Designing a nanobody against dihydrofolate reductase

The target is dihydrofolate reductase, an enzyme of folate metabolism, from Phyllobacteriaceae. The binder is a 114-residue nanobody. All structures and binding effects described here are computed, not measured.

Target sequence: MKHTVVRVMCAIGQSGQLGLDGGLPWEGNRAPIYRADVARFFELTRGHVLLAGPKTIASVPDYARTDRELVVVRSSMDPEETLSRFAGRIVFIGGGPPVWDAYARFVSHWDITRLPYDGPADRWFNPNWLLGKT

Starting nanobody: QVQLVETGGGLVQPGGSLRLSCTASGFTFSTSIMTWYRQAPGKQRELVAVIAGPKNMRNYTDSVRGRFTISRDNTKNMVYLQMNSLKPEDTAVYYCNVIVDDSWGQGTQVTVSS

Here is the predicted structure of the unmutated complex.
């Protein structure tokens, strides 16, 4: 019997910083470690399903749009029903935090990169997600 | 290189207590998200407890809530799991980990038996 495998890949700052002003806290930082994180994300998700909110899907670079399945989710969609469409596939939940709130109970693995960012944030990683909760 | 060493396991009767310790090295400990997992014979490894962030937010799987307490000491790079009101179902090898690493220590055996 095939299951949908549900994973998250995300990056956090040193204190768990996840977002600032609707974007990444390190947005615009050109240091190689931040760019390498983005490259790793698209390499490791190649060939799989990337499920995320509309803004996140719209931000996917052109080189990564033809070698994976991109799925936009909205608050009106039922997570369990949505995931049932991808039996036998690996689905990466691409965030942001409201999408992770809705899907955390289905996630079997969190691949989290801790970056050297130590500045401000207005969104933090929620440790309840690791227990499938909000 | 991340290194994690678990200690404090043992044989205890139902209703008893144990305190597990985890010594961590090879990463910046004080702001890391630290976890405890356990693996019973024939079962998959499961997350038991998490402690995160500068606010020391804590959470637990439902089966241990109210009985187990995760804590940390940033001056010693240690994570603890205080286990009270132990039950036979808590019998497992217990592992600590940092959220971003695939390396595992050898774990520490907890056996709850009358």
């Amino acid at each position: 019997m095939k299951h949908t495998v549900v994973r998250v890949m995300c990056a956090i700052g040193q204190s768990g910083q996840l977002g600032l002003d609707g974007g990444l806290p390190w947005e615009g930082n050109r240091a190689p470690i931040y760019r390498a994180d983005v490259a790793r994300f698209f390499e490791l998700t190649r060939g799989h399903v990337l499920l995320a909110g509309p803004k996140t899907i719209a931000s996917v670079p052109d080189y990564a749009r033809t070698d994976r399945e991109l799925v936009v989710v909205r608050s009106s969609m039922d997570p369990e029903e949505t995931l049932s469409r991808f039996a036998g596939r690996i689905v990466f939940i691409g965030g942001g935090p409201p999408v992770w709130d809705a899907y955390a109970r289905f996630v079997s693995h969190w691949d989290i990169t801790r970056l050297p960012y130590d500045g401000p944030a207005d969104r933090w990683f929620n440790p309840n997600w690791l227990l499938g909760k909000t | 290189q991340v290194q994690l060493v678990e200690t404090g396991g043992g044989l205890v009767q139902p209703g008893g207590s144990l305190r597990l310790s985890c010594t961590a090295s090879g990463f910046t400990f004080s702001t890391s998200i630290m976890t405890w997992y356990r693996q019973a014979p024939g079962k998959q490894r499961e997350l038991v407890a998490v402690i995160a962030g500068p606010k020391n937010m804590r959470n637990y799987t439902d089966s241990v809530r109210g009985r187990f307490t995760i804590s940390r000491d940033n001056t010693k790079n240690m994570v603890y799991l205080q286990m009270n009101s132990l039950k036979p179902e808590d019998t497992a090898v217990y592992y600590c980990n940092v959220i971003v690493d695939d390396s595992w220590g050898q774990g520490t055996q907890v056996t709850v038996s009358s």

Residues are numbered sequentially along each chain, without antibody numbering. The site combines target strand residues I112, T113 and R114, nearby loop residues such as Q14, S15 and F125, and helical residues P127, N128, L130 and L131. Each candidate carries changes to the parent sequence, the best nanobody so far, and is compared with it.

1. Problem: Is it true that S32K would leave predicted binding unaffected? Solution: No, predicted binding drops. S32, in CDR1, only grazes target R114, and with lysine the nanobody cannot be placed reliably. A long, positive side chain may be unwelcome beside an arginine. The parent sequence stays.

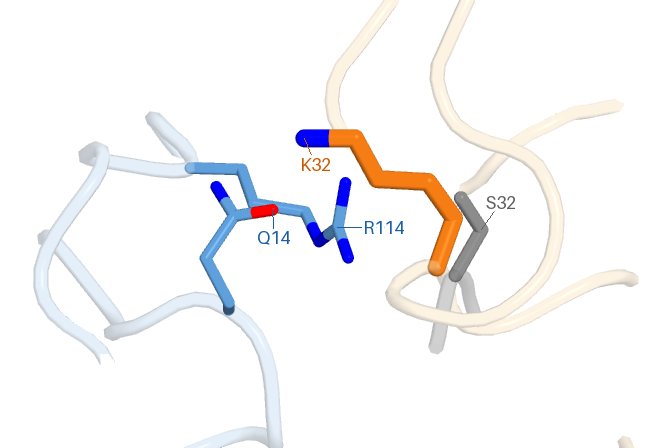
S32K near target Q14 and R114, with the old side chain gray, the new one orange and target residues blue. Here and below, any dashes link polar atoms that lie close in one sampled model; the discussion ignores those that don't recur across predictions.

2. Problem: Is predicted binding diminished in the N59H candidate? Solution: Yes, it is diminished. N59, in CDR2, hydrogen-bonds to target N128 and rests against L131. The histidine version yields no dependable model, perhaps because the ring cannot reproduce the amide's fit. N59 is kept.

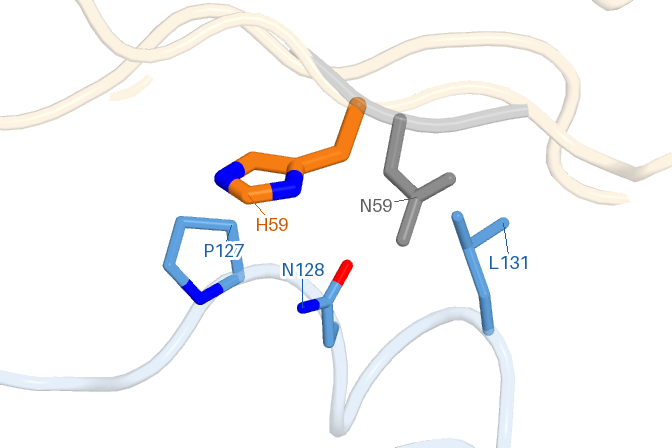
N59H with target P127, N128 and L131.

3. Problem: Compared with the parent sequence, does T31V+S32K have improved predicted binding? Solution: No, it declines. In CDR1, T31 lightly touches target Q14 and S15, and S32 brushes R114. The candidate's position on the target is uncertain. Since S32K is unfavorable alone, the effect of valine is unknown. Neither change is kept.

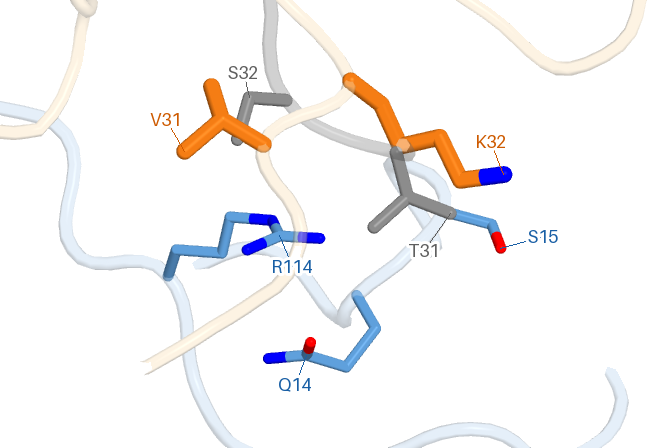
T31V+S32K near target Q14, S15 and R114.

4. Problem: Tell me whether T28N+N59D leaves predicted binding better or worse. Solution: Worse. T28, in CDR1, skims target Q14 and R114, while N59 hydrogen-bonds to target N128. Again no reliable arrangement emerges. Losing the amide at 59 could matter, as with histidine, but the two changes cannot be separated. Both are dropped.

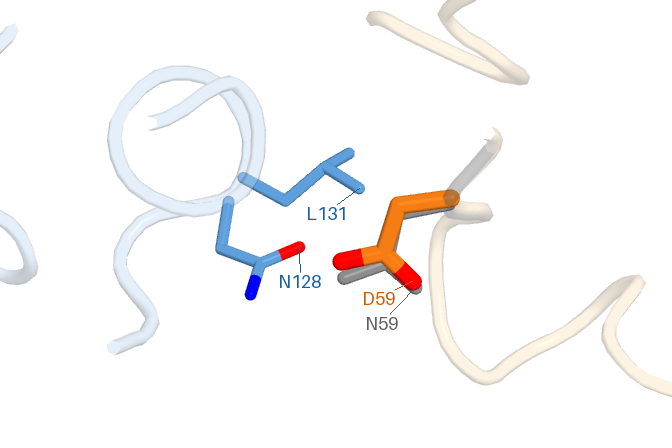
N59D near target N128 and L131.

5. Problem: Is it true that T28K would have no effect on predicted binding? Solution: No, predicted binding rises. Threonine makes only glancing contact with target Q14 and R114, whereas lysine reaches target D118 and forms a salt bridge. This charge pairing plausibly explains the gain. T28K enters the parent sequence.

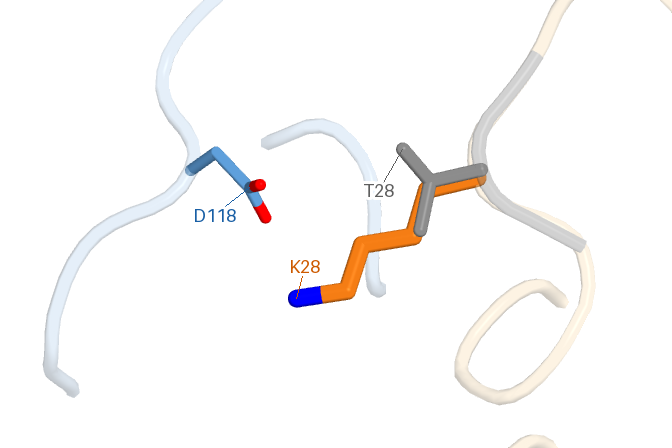
T28K with target D118.

6. Problem: Is predicted binding diminished in the A52D+I99V candidate? Solution: No, it is greatly enhanced. In CDR2, A52 lies against target P127, which aspartate hardly touches. In CDR3, I99 contacts target I112, F125 and L130, while the shorter valine keeps only I112. Binder N59 also stops packing against target N128, and binder V100 against target R114. These losses do not explain the gain, and neither change can be credited alone. Both are carried forward.

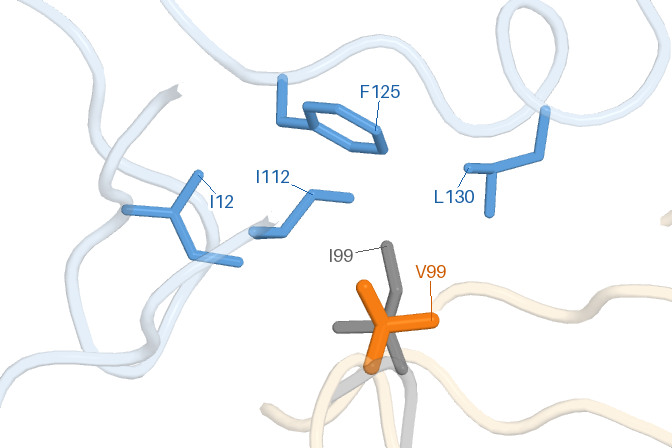
I99V with target I12, I112, F125 and L130.

7. Problem: Does F27I+V100L improve predicted binding over the parent sequence? Solution: No, it declines sharply. Position 27, in CDR1, grazes target R114 with either residue. In CDR3, V100 scarcely meets target I112, while leucine packs against both I112 and W110. The added hydrophobic contact brings no net benefit, though either change could be responsible. Both are discarded.

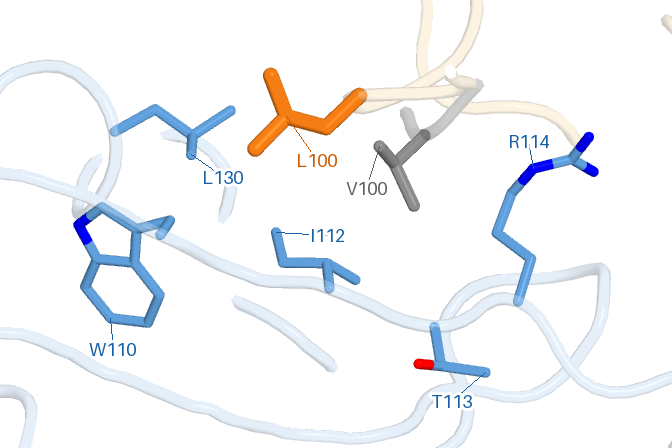
V100L with target W110, I112, T113, R114 and L130.

8. Problem: Tell me whether V100G makes predicted binding better or worse. Solution: Much better. Valine's faint contact with target I112 gives way to a hydrogen bond between the backbones of G100 and target R114. Binder T31 also gains a hydrogen bond to R114. Having no side chain, glycine probably lets CDR3 lie close against the target strand. V100G joins the parent sequence.

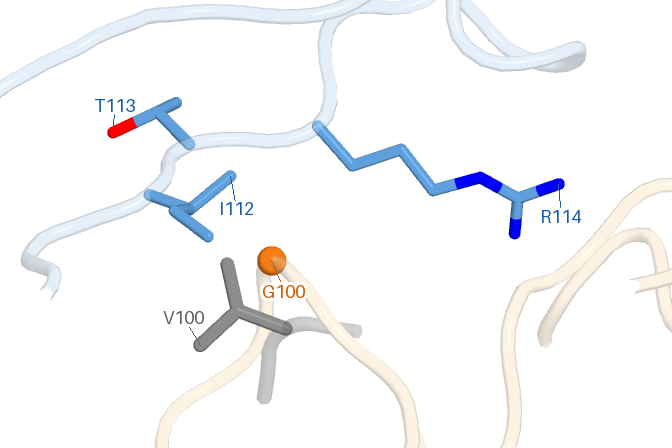
V100G with target I112, T113 and R114.

9. Problem: Is it true that T31Y would leave predicted binding as it is? Solution: No, it drops. T31 now hydrogen-bonds to target R114 and the backbone of Q14, and rests on S15. Tyrosine keeps only the S15 contact, although binder V98 gains packing against target R114. Threonine's short reach seems to put its hydroxyl where it is needed. T31 stays.

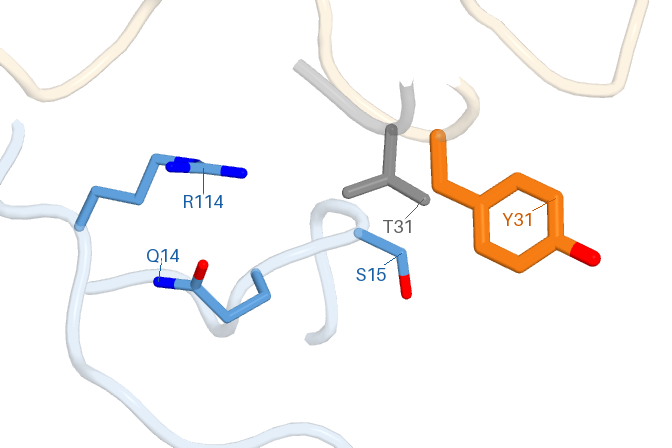
T31Y with target Q14, S15 and R114.

10. Problem: Is predicted binding diminished in the G100I candidate? Solution: Yes, greatly. Isoleucine packs against target I112, and binder V98 against target R114, but the backbone bond at 100 disappears. So do the hydrogen bonds from binder K28 to target R114 and from binder T31 to target Q14 and R114. A side chain here appears to disturb CDR1 as well. G100 stays.

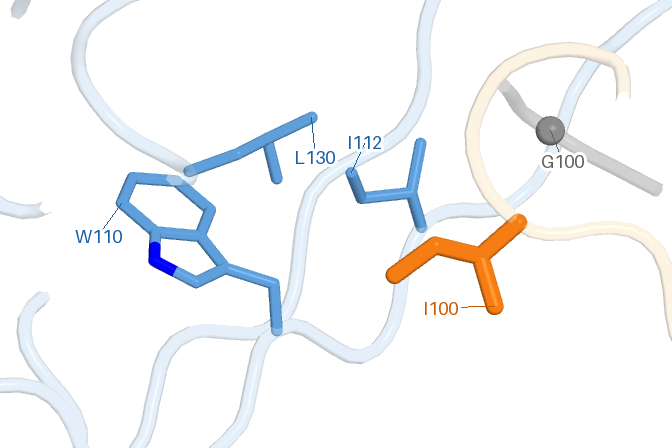
G100I with target W110, I112 and L130.

11. Problem: Compared with the parent sequence, does K28Y+V99K have improved predicted binding? Solution: No, it declines steeply. Tyrosine retains position 28's backbone hydrogen bond to target R114 but loses the salt bridge to D118. Lysine at 99 keeps valine's contact with target I112 and adds L130, bringing a charge among hydrophobic residues. Either could be costly, and neither is kept.

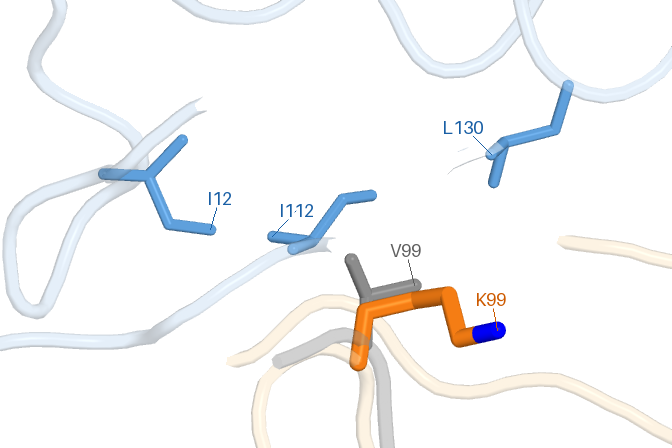
V99K with target I12, I112 and L130.

12. Problem: Tell me whether I33V+D52P leaves predicted binding better or worse. Solution: Much worse. I33, in CDR1, covers target F125 and P127, while valine reaches only P127. Proline at 52, like aspartate, just brushes target P127. Binder T31 trades its hydrogen bonds to target Q14 and R114 for one to S15. Reduced packing or proline's rigidity may shift the loops. The parent sequence stands.

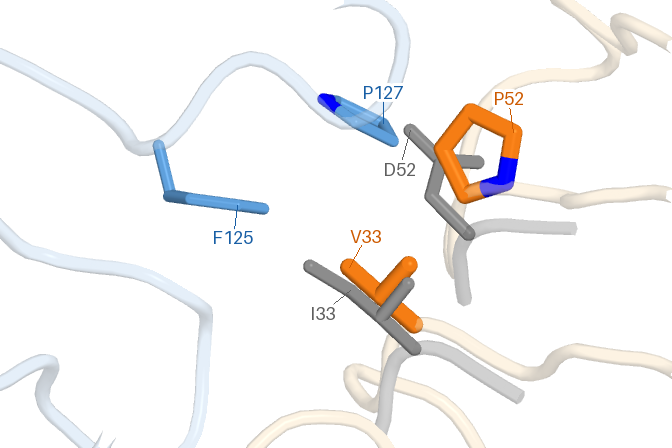
I33V+D52P with target F125 and P127.

13. Problem: Is it true that G100Y would leave predicted binding unaffected? Solution: No, it falls a long way. Tyrosine lies against target I112 but loses glycine's backbone bond. Binder K28 and T31 lose their hydrogen bonds to target R114, and T31 its bond to target Q14. New contacts of binder T31 with target S15 and binder V98 with target R114 evidently do not compensate. The change is dropped.

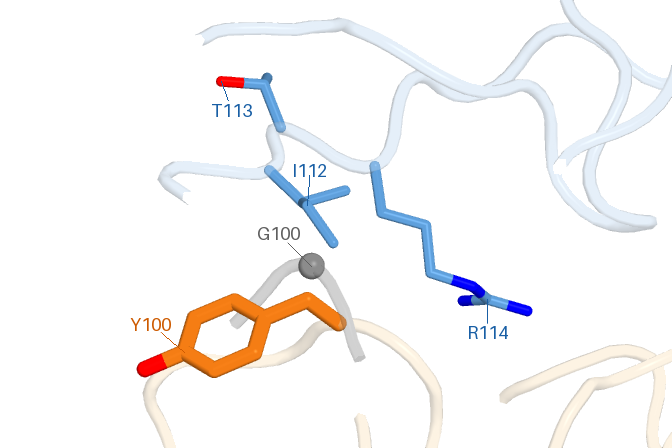
G100Y with target I112, T113 and R114.

14. Problem: Is predicted binding diminished in the G100F candidate? Solution: Yes, severely. Phenylalanine reaches a hydrophobic patch of target I112, F125 and L130, which looks like a good chemical match. Yet the backbone bond goes, and the other contacts shift as with tyrosine. The hydrogen bonds seem to be worth more than this packing. Glycine stays.

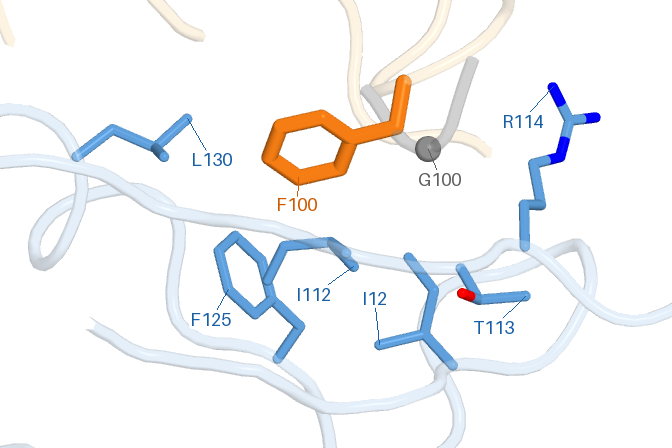
G100F with target I12, I112, T113, R114, F125 and L130.

15. Problem: Does G100W improve predicted binding over the parent sequence? Solution: No, it declines heavily. Tryptophan leans on target I112 and R114, but binder positions 100, 28 and 31 all lose their hydrogen bonds to R114. Binder V99 also comes off target I112, suggesting that the large ring displaces its neighbor. The change is not kept.

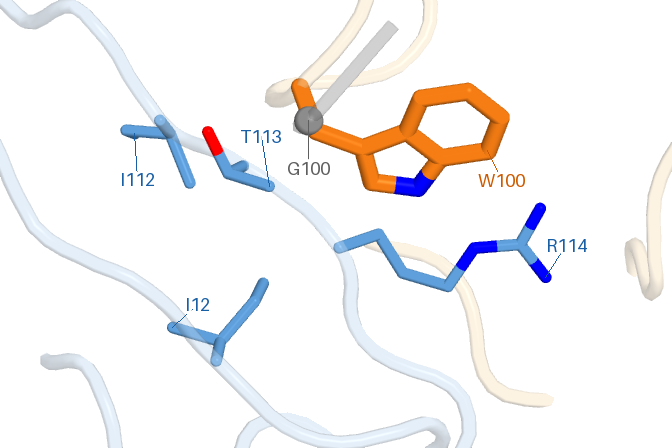
G100W with target I12, I112, T113 and R114.

16. Problem: Tell me whether K28T makes predicted binding better or worse. Solution: Neither; it looks about equal. Threonine gives up the salt bridge to target D118, keeps the backbone hydrogen bond to R114 and adds a hydrogen bond to Q14. That new bond may offset the loss, so lysine's earlier advantage appears to depend on the rest of the binder. The parent sequence keeps K28.

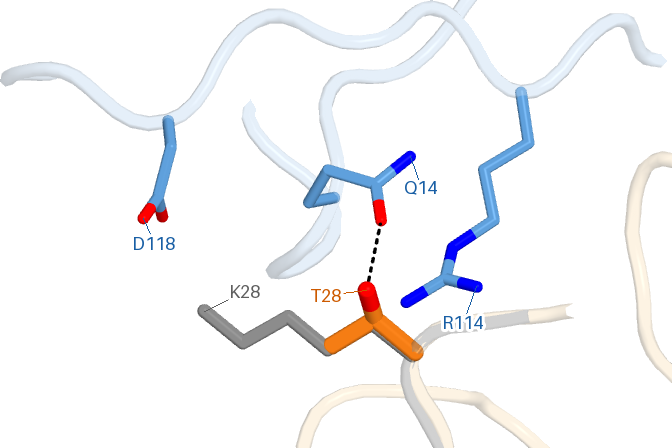
K28T with target Q14, R114 and D118.

17. Problem: Is it true that G100L would have no effect on predicted binding? Solution: No, it drops sharply. Leucine hardly touches target I112 and forfeits glycine's backbone bond. The surrounding contacts shift as with tyrosine, and binder V99 additionally meets target L130. Once more, extra packing does not seem to replace the hydrogen bonds to target R114. Glycine is retained.

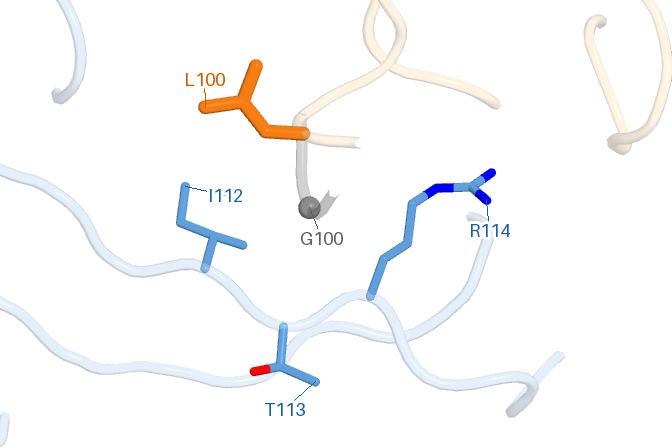
G100L with target I112, T113 and R114.

18. Problem: Is predicted binding diminished in the G100D candidate? Solution: Yes, greatly. Aspartate packs against target I112, T113 and R114, forms a salt bridge with R114 and hydrogen-bonds to its backbone. Binder K55 and N59 gain packing against target W124 and N128, respectively. However, the backbone-to-backbone bond is lost, along with binder T31's bond to target R114. Even a complementary charge apparently cannot replace the close approach that glycine allows. The parent sequence stands.

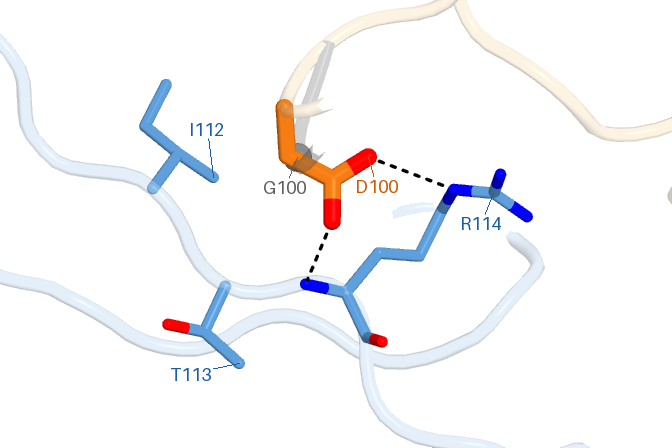
G100D with target I112, T113 and R114.

The best design carries T28K+A52D+I99V+V100G. It has a confidently modelled interface and is predicted to bind far better than the starting nanobody.

Final sequence: QVQLVETGGGLVQPGGSLRLSCTASGFKFSTSIMTWYRQAPGKQRELVAVIDGPKNMRNYTDSVRGRFTISRDNTKNMVYLQMNSLKPEDTAVYYCNVVGDDSWGQGTQVTVSS

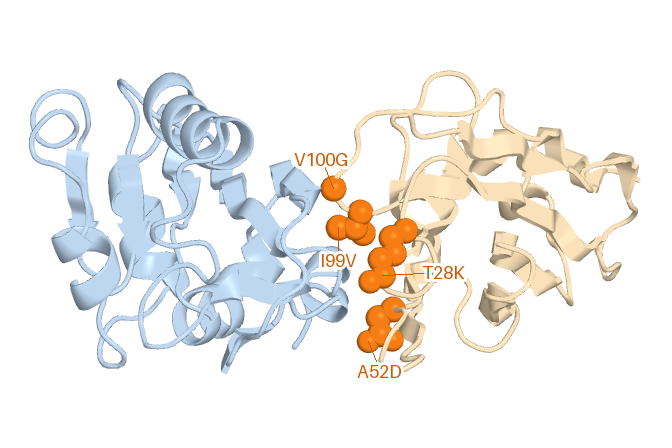
The whole final complex, with the target pale blue, the binder pale orange and side chains that differ from the start as orange spheres.

The predictions favor a binder that hydrogen-bonds to target R114 from positions 28, 31 and 100. Position 100 is best as glycine: every aliphatic, aromatic or acidic replacement tried loses the backbone pairing and T31's bond to R114. Position 31 favors the small, polar threonine over tyrosine. Position 28 accepts lysine reaching target D118 or, in the final setting, threonine reaching target Q14.

On the hydrophobic side, the favored design places I33 against target F125 and P127, and V99 against target I112. V99 and D52 are supported only as a pair. Position 59 favors asparagine, bonded to target N128. Binder L47 against target L130 and L131, V50 against target P127, and D62 paired with target K133 complete the interface, though none is varied here. Neither is binder R65, whose positive charge lies close to that same lysine.

The predictions argue against lysine at 32, histidine at 59 and, above all, adding a side chain at 100 to gain contacts at the expense of the hydrogen bonds to target R114.